# Side-chain replacements in a minibinder against a bacterial immunity protein 63 domain-containing protein

Target: MNSHSLSEIKREIEQIGRRLGCPRNCLPTFGFSEDFGCPHIEVNASGLHYVVVERGVELERKTTHDLNDLLYIVFEAVTFSMAGDYELKHRIPGQDSRRILFRRQLELLGSVDADWVTRLRQDQHKILACNPFNDGVESAR

Starting binder: VSASKPYEDLRFILLYLRLFESKGLFDELSIEEKKEILKYLEERAKGLDPEHKKYLSEVIDEYIEKIKN

The predicted pose of the binder on its target:
């Protein structure tokens, strides 16, 4: 039995989104998909779900029973999107775009939750262990 | 959280597609910026798992065709 309703989750996410200053269109939708790579939240007996659909194909589904974990998943994605927009406007030729993007993502998330920043740093380190920064490929910009 | 390169490629492609499709950014970019970003997405798509690659390459190709005309 879930201890959290979709309405409660929606209010929590919208409140944090206001603290972050993100546009409403950066937040997921609640209980329905708007497609186009935009995430949505589902709540059912199986848990709390973060879902991404593109052209009718479900590309991602993350399930948890913990509200704090769901909120991290959401705001990691929101700050990823905000940092992506920032990076496009501040690109440095000859540099892997992830250098600016990952740093900005940490800065944005730090305005919300210090424990989530610690978690995000760890997640970024894991990504970089598998795919280290590479300034050569992205420098052709 | 997945740290695999195919998953990272997926995330970046979805990031830029969402910015283009849902945020209107494509209309705000110069032709040269569009070309650079779409070239970047083509390179990322090479690393995708096959099922994602088919779908997302078609989407990327549609945008590439838009800027040729």
């Amino acid at each position: 039995m879930n201890s959290h309703s979709l309405s409660e989750i929606k209010r929590e996410i919208e409140q944090i989104g206001r603290r972050l200053g993100c546009p409403r269109n950066c937040l997921p939708t609640f209980g329905f998909s708007e497609d186009f790579g935009c995430p949505h939240i589902e709540v059912n007996a199986s848990g709390l779900h973060y879902v991404v659909v593109e052209r009718g194909v479900e590309l991602e589904r993350k399930t948890t029973h913990d509200l704090n974990d769901l909120l991290y998943i959401v705001f990691e994605a929101v700050t990823f999107s905000m940092a992506g927009d920032y990076e496009l406007k501040h690109r440095i030729p000859g540099q892997d775009s992830r250098r600016i993007l990952f740093r900005r993502q940490l800065e944005l998330l730090g305005s919300v939750d210090a424990d989530w920043v610690t978690r995000l740093r760890q997640d970024q380190h894991k990504i970089l262990a598998c795919n280290p920064f590479n300034d050569g490929v992205e420098s052709a910009r | 959280v997945s740290a695999s390169k195919p998953y990272e490629d997926l995330r970046f492609i979805l990031l830029y597609l969402r910015l283009f499709e849902s945020k209107g950014l494509f209309d705000e970019l110069s032709i040269e910026e569009k070309k650079e970003i779409l070239k970047y997405l083509e390179e990322r798509a090479k690393g995708l798992d096959p099922e994602h690659k088919k779908y997302l390459s078609e989407v990327i190709d549609e945008y590439i065709e838009k800027i040729k005309n």

The 69-residue binder had three helices. In the starting model, its first helix lay across a helical face of the target that included F80, S81, G84, L88, R98, L101 and I127, while its third helix reached target R55, V57 and L59. All structures and binding outcomes below were computed by prediction, and none was measured. Each mutant was made from, and compared with, the current lead. Replacements always refer to the binder, and target residues are marked as such.

## 1. V1R, Y55M, E62D

With V1R, Y55M and E62D, predicted affinity worsened. M55 lay against target E54, R55 and L59, whereas Y55 had met target V57. The shorter D62 lost the salt bridge to target R55, a plausible cost, and binder Y16 lost its hydrogen bond to target R91. Position 1 made no stable contact in either form.

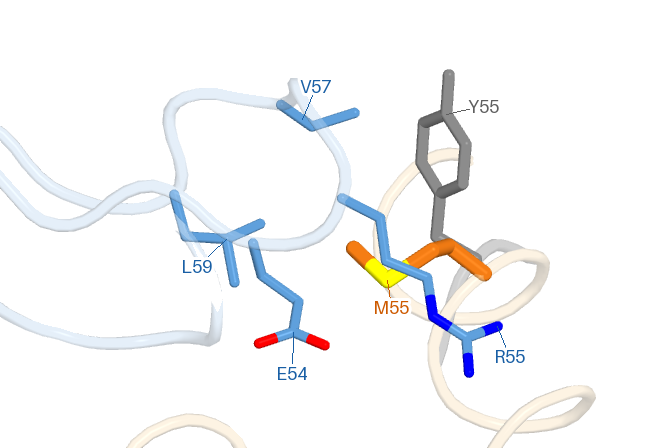
Y55M beside target E54, R55, V57 and L59, with the old side chain gray, the new one orange and target residues blue. These views use one predicted model apiece and draw its polar contacts as dashes; a bond that most other predictions lack is treated as absent in the text.

## 2. E8F, L25T

The E8F, L25T form was predicted to perform far worse than the current lead. E8 had formed a salt bridge with target R98 and a hydrogen bond with target N131, neither available to phenylalanine; L25 had only grazed target D85 and L88. The mutant could not be placed reliably, so the cause remained unclear.

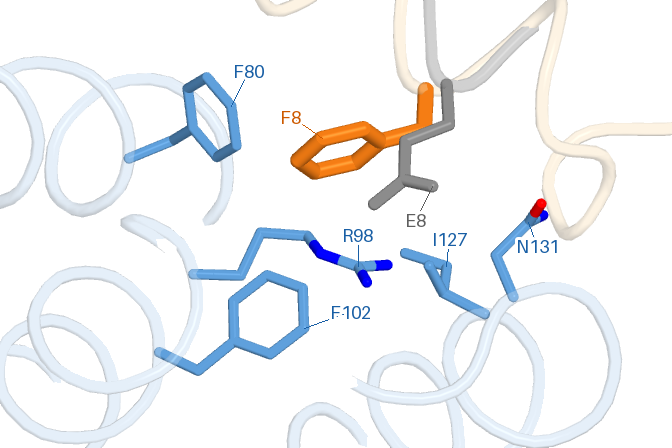
E8F with target F80, R98, F102, I127 and N131.

## 3. L25T, Y40D

L25T with Y40D came out ahead in the prediction and became the current lead. In the binder loop, T25 gained a hydrogen bond to target D85, suggesting that a hydroxyl suited this acidic neighbor better than leucine. D40 made no stable contact, but binder R44 no longer sat close to the like-charged target R98, which may also have helped.

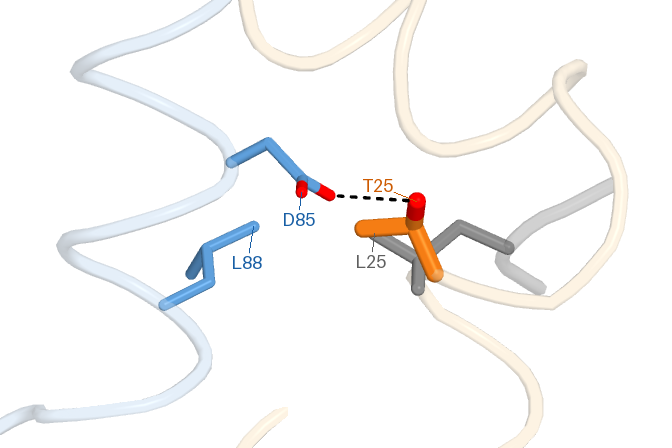
L25T with target D85 and L88.

## 4. E8Q, Y16H

The E8Q and Y16H replacements greatly reduced predicted affinity. Q8 hydrogen-bonded to target R98 and N131 but lacked the charge for a salt bridge. H16 still rested on target L88 without tyrosine's hydrogen bond to target R91. Binder F12 also left target F80, R98 and L101, so both polar and hydrophobic losses may have contributed.

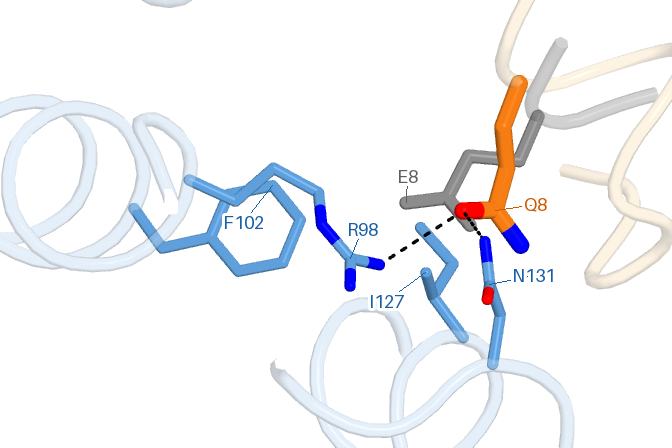
E8Q with target R98, F102, I127 and N131.

## 5. E36R, Y55E

E36R and Y55E yielded a binder expected to grip the target far less firmly. It adopted a different pose, in which position 36, previously without a stable partner, met target V57. Y55 had covered that valine, whereas E55 engaged nothing consistently. Exchanging an aromatic ring for a charge may have unsettled the original arrangement.

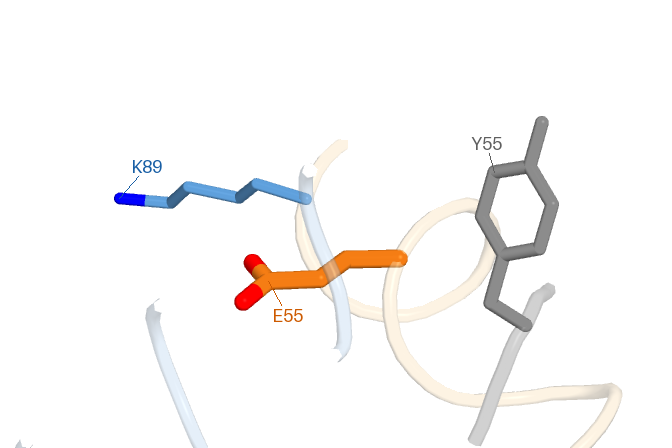
Y55E near target K89, with the old binder laid onto the new pose.

## 6. E8P, F12I, L19F

Together, E8P, F12I and L19F were modelled as strongly affinity-reducing. Proline, which tends to disrupt helices, kept none of E8's contacts, and I12 only brushed target F80 and R98. F19 extended from target D85 to G84 and L88, but the pose shifted and the binder's N-terminus released target K126, I127 and N131.

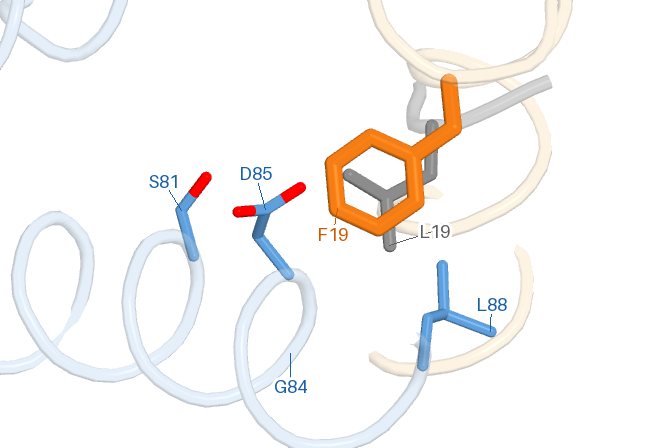
L19F with target S81, G84, D85 and L88.

## 7. L15Q, E32Y, E36Q

With L15Q, E32Y and E36Q, predicted affinity fell sharply. Q15 stayed against target F80 and S81, adding a hydrogen bond to the serine but losing target G84. Y32 and Q36 gained only glancing contacts, and binder Y16 switched its hydrogen bond from target R91 to E87. These modest changes did not explain so large a decline.

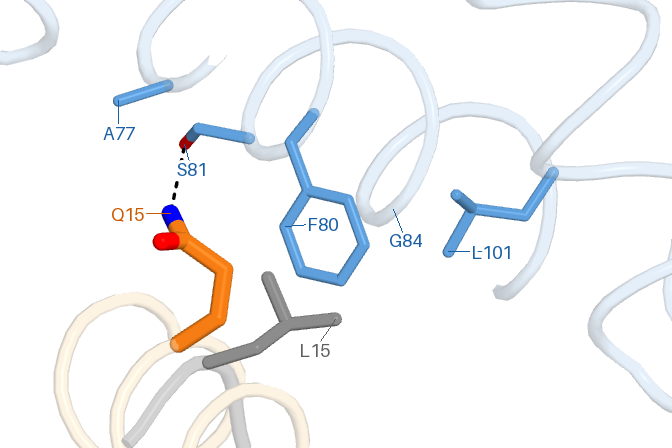
L15Q with target A77, F80, S81, G84 and L101.

## 8. E8K, F12Y

The E8K, F12Y form performed far worse than the current lead in the model. K8 reversed the charge that had paired with target R98 and merely grazed target I127. Y12 hydrogen-bonded to target S97 instead of lying against target F80, R98 and L101. The pose shifted, consistent with losing a salt bridge and neighboring hydrophobic contacts together.

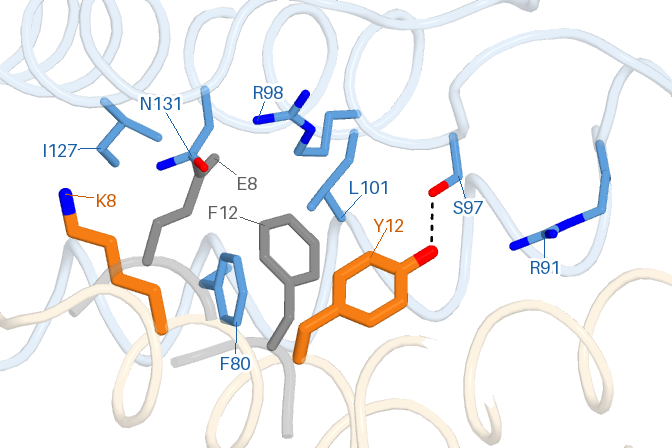
E8K and F12Y with target F80, R91, S97, R98, L101, I127 and N131.

## 9. E8F, L15T, K39Y

The combination of E8F, L15T and K39Y was predicted to come out ahead, and all three were carried forward. In a shifted pose, F8 nestled among target F80, R98, F102 and I127, apparently trading polar bonds for hydrophobic burial. The smaller T15 retained target F80 and S81, while binder Y16 and L19 reached target G84. Y39 had no stable partner. Because E8F had fared badly in mutant 2, its value probably depended on the accompanying residues.

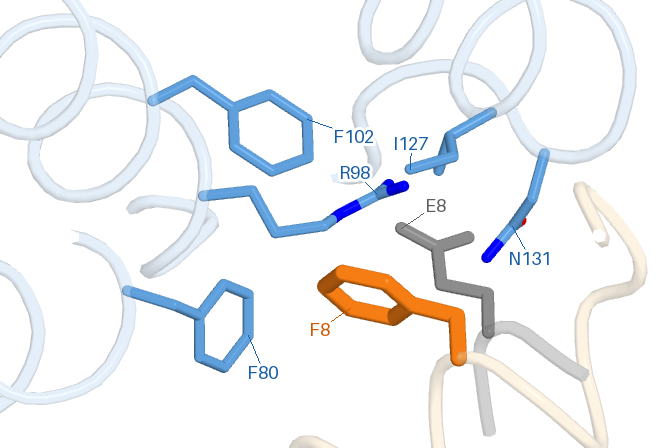
E8F with target F80, R98, F102, I127 and N131.

## 10. R11W, T25E

The R11W and T25E replacements reduced predicted affinity. R11 had formed a salt bridge with target E76 and leaned on target F80; W11 lay against target Y50 and V52 instead. E25 put a negative charge beside target D85, where threonine had made a hydrogen bond. Both changes plausibly weakened the match to the target's acidic residues.

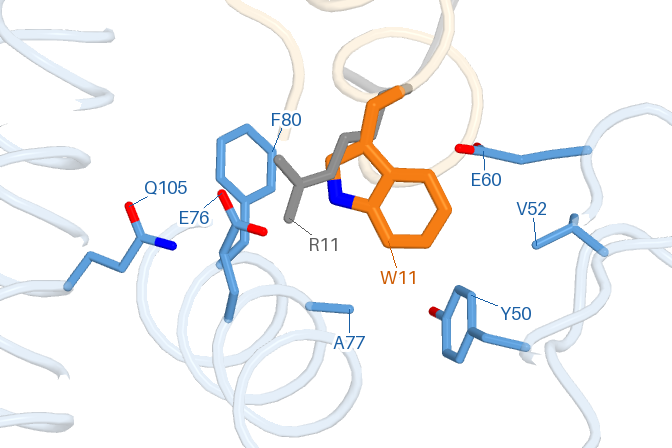
R11W with target Y50, V52, E60, E76, A77 and F80.

## 11. I37K, E51V

I37K and E51V yielded a binder expected to hold the target less firmly. I37, in the second helix, had rested against target R91. K37 instead touched target L88, formed a salt bridge with target E87 and hydrogen-bonded to target S97. V51 lost a faint contact with target V57. The contacts did not explain the decline, although partly burying a lysine can be costly.

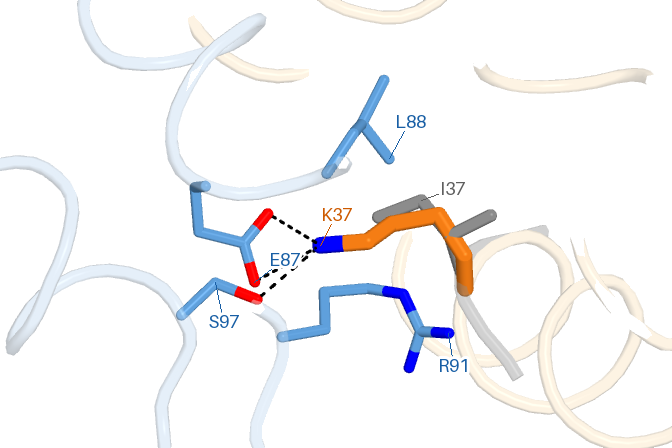
I37K with target E87, L88, R91 and S97.

## 12. L10W, I37W, R44E

The L10W, I37W, R44E variant was computed to be strongly affinity-reducing, and no dependable pose emerged. L10 had been in light contact with target L59, and I37 had lain against target R91. The tryptophans may have been too bulky there. R44E might have relieved repulsion from target R98, but any such benefit could not be seen.

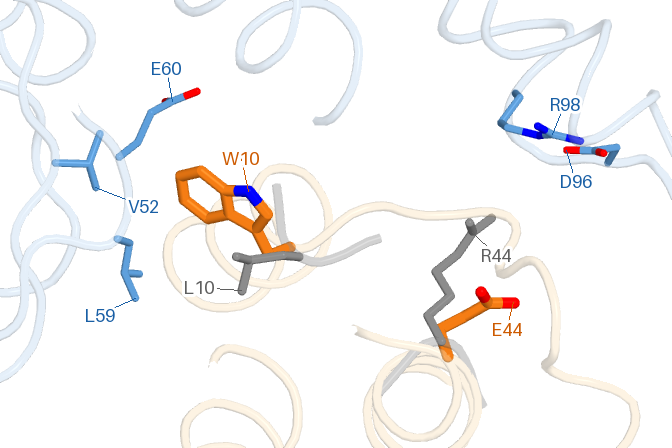
L10W and R44E with target V52, L59, E60, D96 and R98.

## 13. F12I, F20W

With F12I and F20W, predicted affinity worsened greatly. Position 12 exchanged target L101 for F80, and the larger W20 lost F20's contact with target L88, which binder F26 now touched. Binder E36 and I37 both released target R91, suggesting that the disturbance had spread to the second helix.

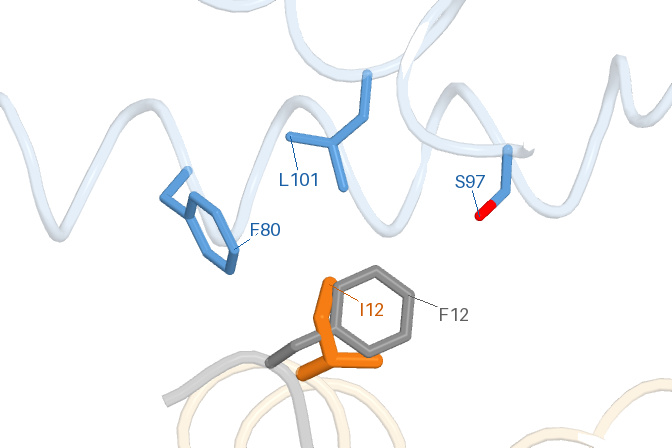
F12I with target F80, S97 and L101.

## 14. V1S, L19Y, Y55E

The V1S, L19Y, Y55E form was predicted to perform far worse, in a different pose. L19 had covered target G84, D85 and L88, whereas Y19 lay by target F80 and hydrogen-bonded to target E76. E55 lost tyrosine's contacts with target E54 and R55 and approached the like-charged target D85. S1 had no stable partner. As in mutant 5, Y55E accompanied a rearrangement, without being isolated as its cause.

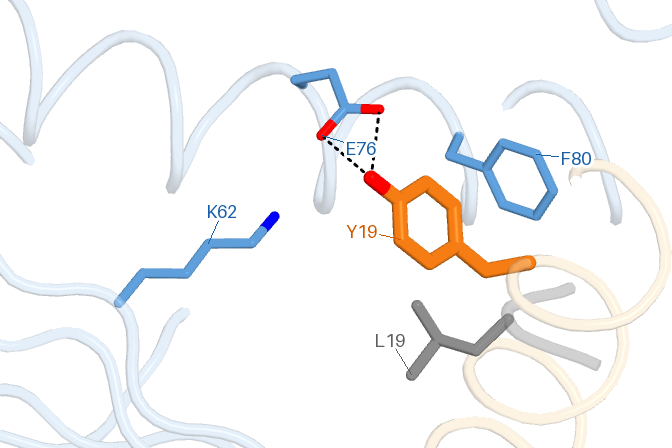
L19Y with target K62, E76 and F80, with the old binder laid onto the new pose.

## 15. F8M, F12V

F8M with F12V came out behind the current lead in the prediction. M8 touched the same target residues as F8, namely F80, R98, F102 and I127, though a flexible chain may fill that space less well than a ring. The small V12 lost target L101 and only skimmed target F80.

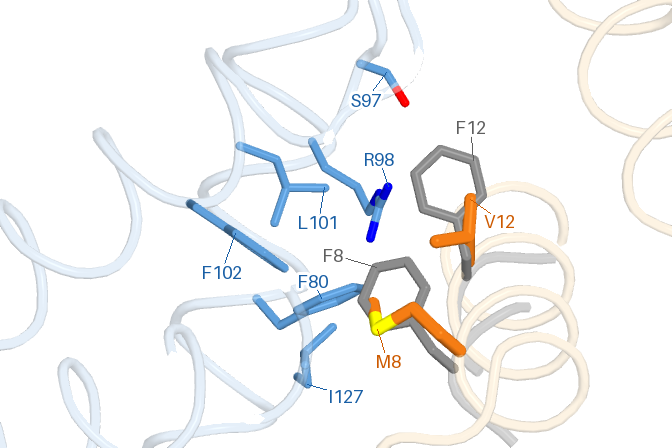
F8M and F12V with target F80, S97, R98, L101, F102 and I127.

## 16. S22Q, I37V

The S22Q and I37V replacements enhanced predicted affinity and were retained. Q22, like serine, only brushed target N25. V37 kept target R91 and added L88, while binder D40 gained a hydrogen bond to target S97. The smaller side chain may have let the second helix settle closer, although I37V was not tested alone.

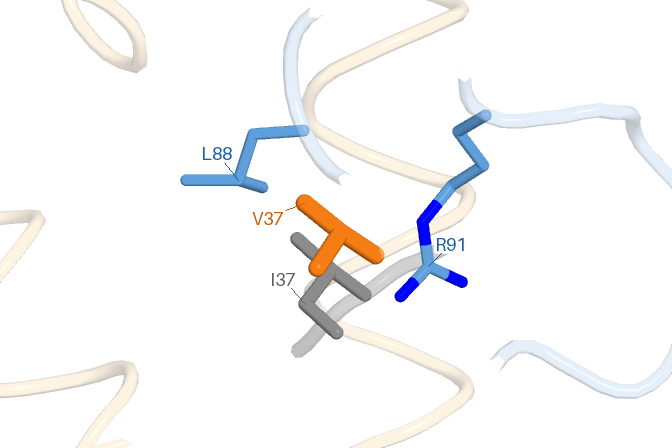
I37V with target L88 and R91.

## 17. F12I, K35L

F12I and K35L yielded a binder expected to grip less firmly. I12 again met target F80 instead of L101, and binder D40 lost its hydrogen bond to target S97. Position 35 made no stable contact in either form, so F12I was the likelier cause.

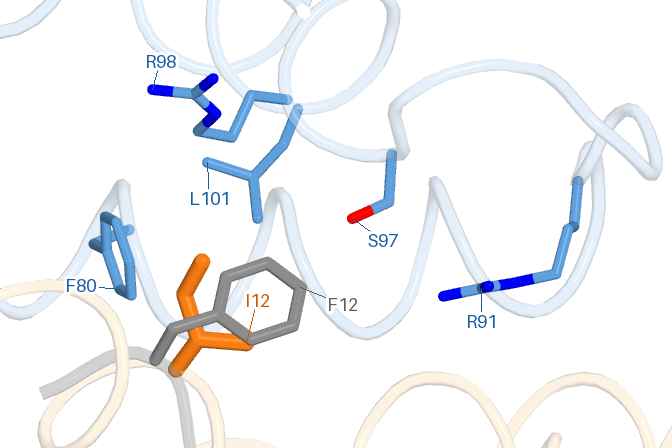
F12I with target F80, R91, S97, R98 and L101.

## 18. R18K, I67V

The R18K, I67V variant was modelled as roughly affinity-neutral, and the current lead stood. R18 had rested against target C38, whereas K18 kept the positive charge but only lightly touched target N25 and C38. Position 67 had no stable contact before or after. Both sites apparently tolerated conservative replacements.

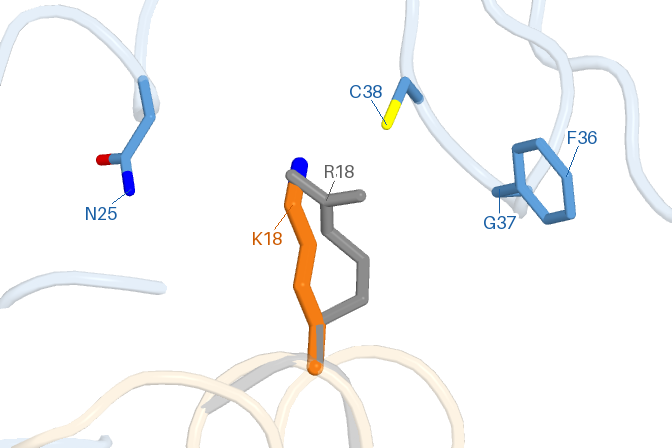
R18K with target N25, F36, G37 and C38.

## 19. V1Y, T15H, R44W

With V1Y, T15H and R44W, predicted affinity dropped steeply and the pose shifted. Y1 lost valine's contact with target D123, and H15 moved from target F80 and S81 to A77 and V78. W44 reached target F80 and L101, giving up arginine's hydrogen bond to target S97. The added bulk may have displaced the first helix, as binder K5 and R11 lost contact with target N131 and F80, respectively.

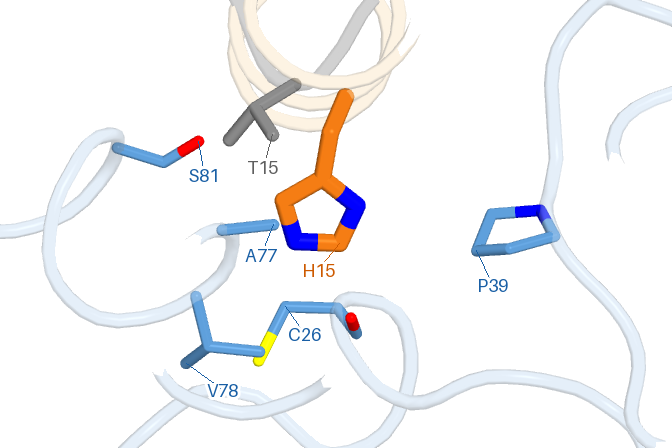
T15H with target C26, P39, A77, V78 and S81, with the old binder laid onto the new pose.

## Final design and target preferences

Mutant 16 was the best overall, with a confidently modelled interface and far better predicted binding than the start. It carried E8F, L15T, S22Q, L25T, I37V, K39Y and Y40D.

Final binder: VSASKPYFDLRFILTYLRLFEQKGTFDELSIEEKKEVLYDLEERAKGLDPEHKKYLSEVIDEYIEKIKN

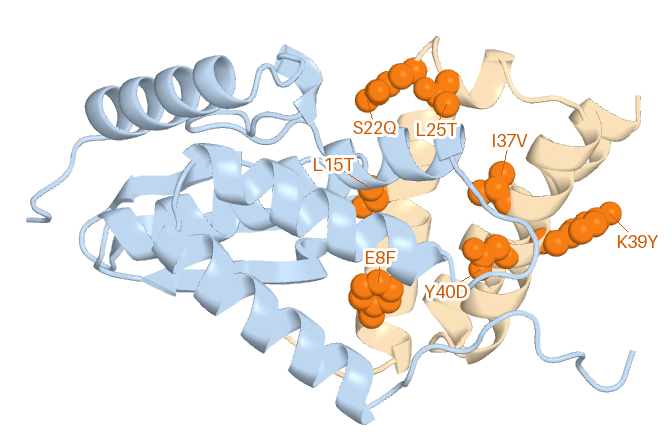
The final complex, with the target pale blue, the binder pale orange and side chains that differ from the start as orange spheres.

Because replacements were always combined, individual preferences remained inferences. The predictions favored a largely hydrophobic first helix: F8 among target F80, R98, F102 and I127, accompanied by a small T15 against target F80 and S81; F12 against target L101; and Y16, L19 and F20 around target L88. They also favored a compact hydrophobic residue at binder position 37, beside target L88 and R91.

Polar pairs bordered this core. Binder R11 paired with target E76, binder Y16 and T25 hydrogen-bonded to target E87 and D85, respectively, and the acidic binder residues E36 and D40 paired with target R91.

The predictions disfavored every mutant that replaced F12, those with glutamate at binder position 25 or 55, and those with bulkier residues at binder positions 15, 19, 20 or 37. Added hydrogen bonds or salt bridges did not by themselves ensure better predicted binding.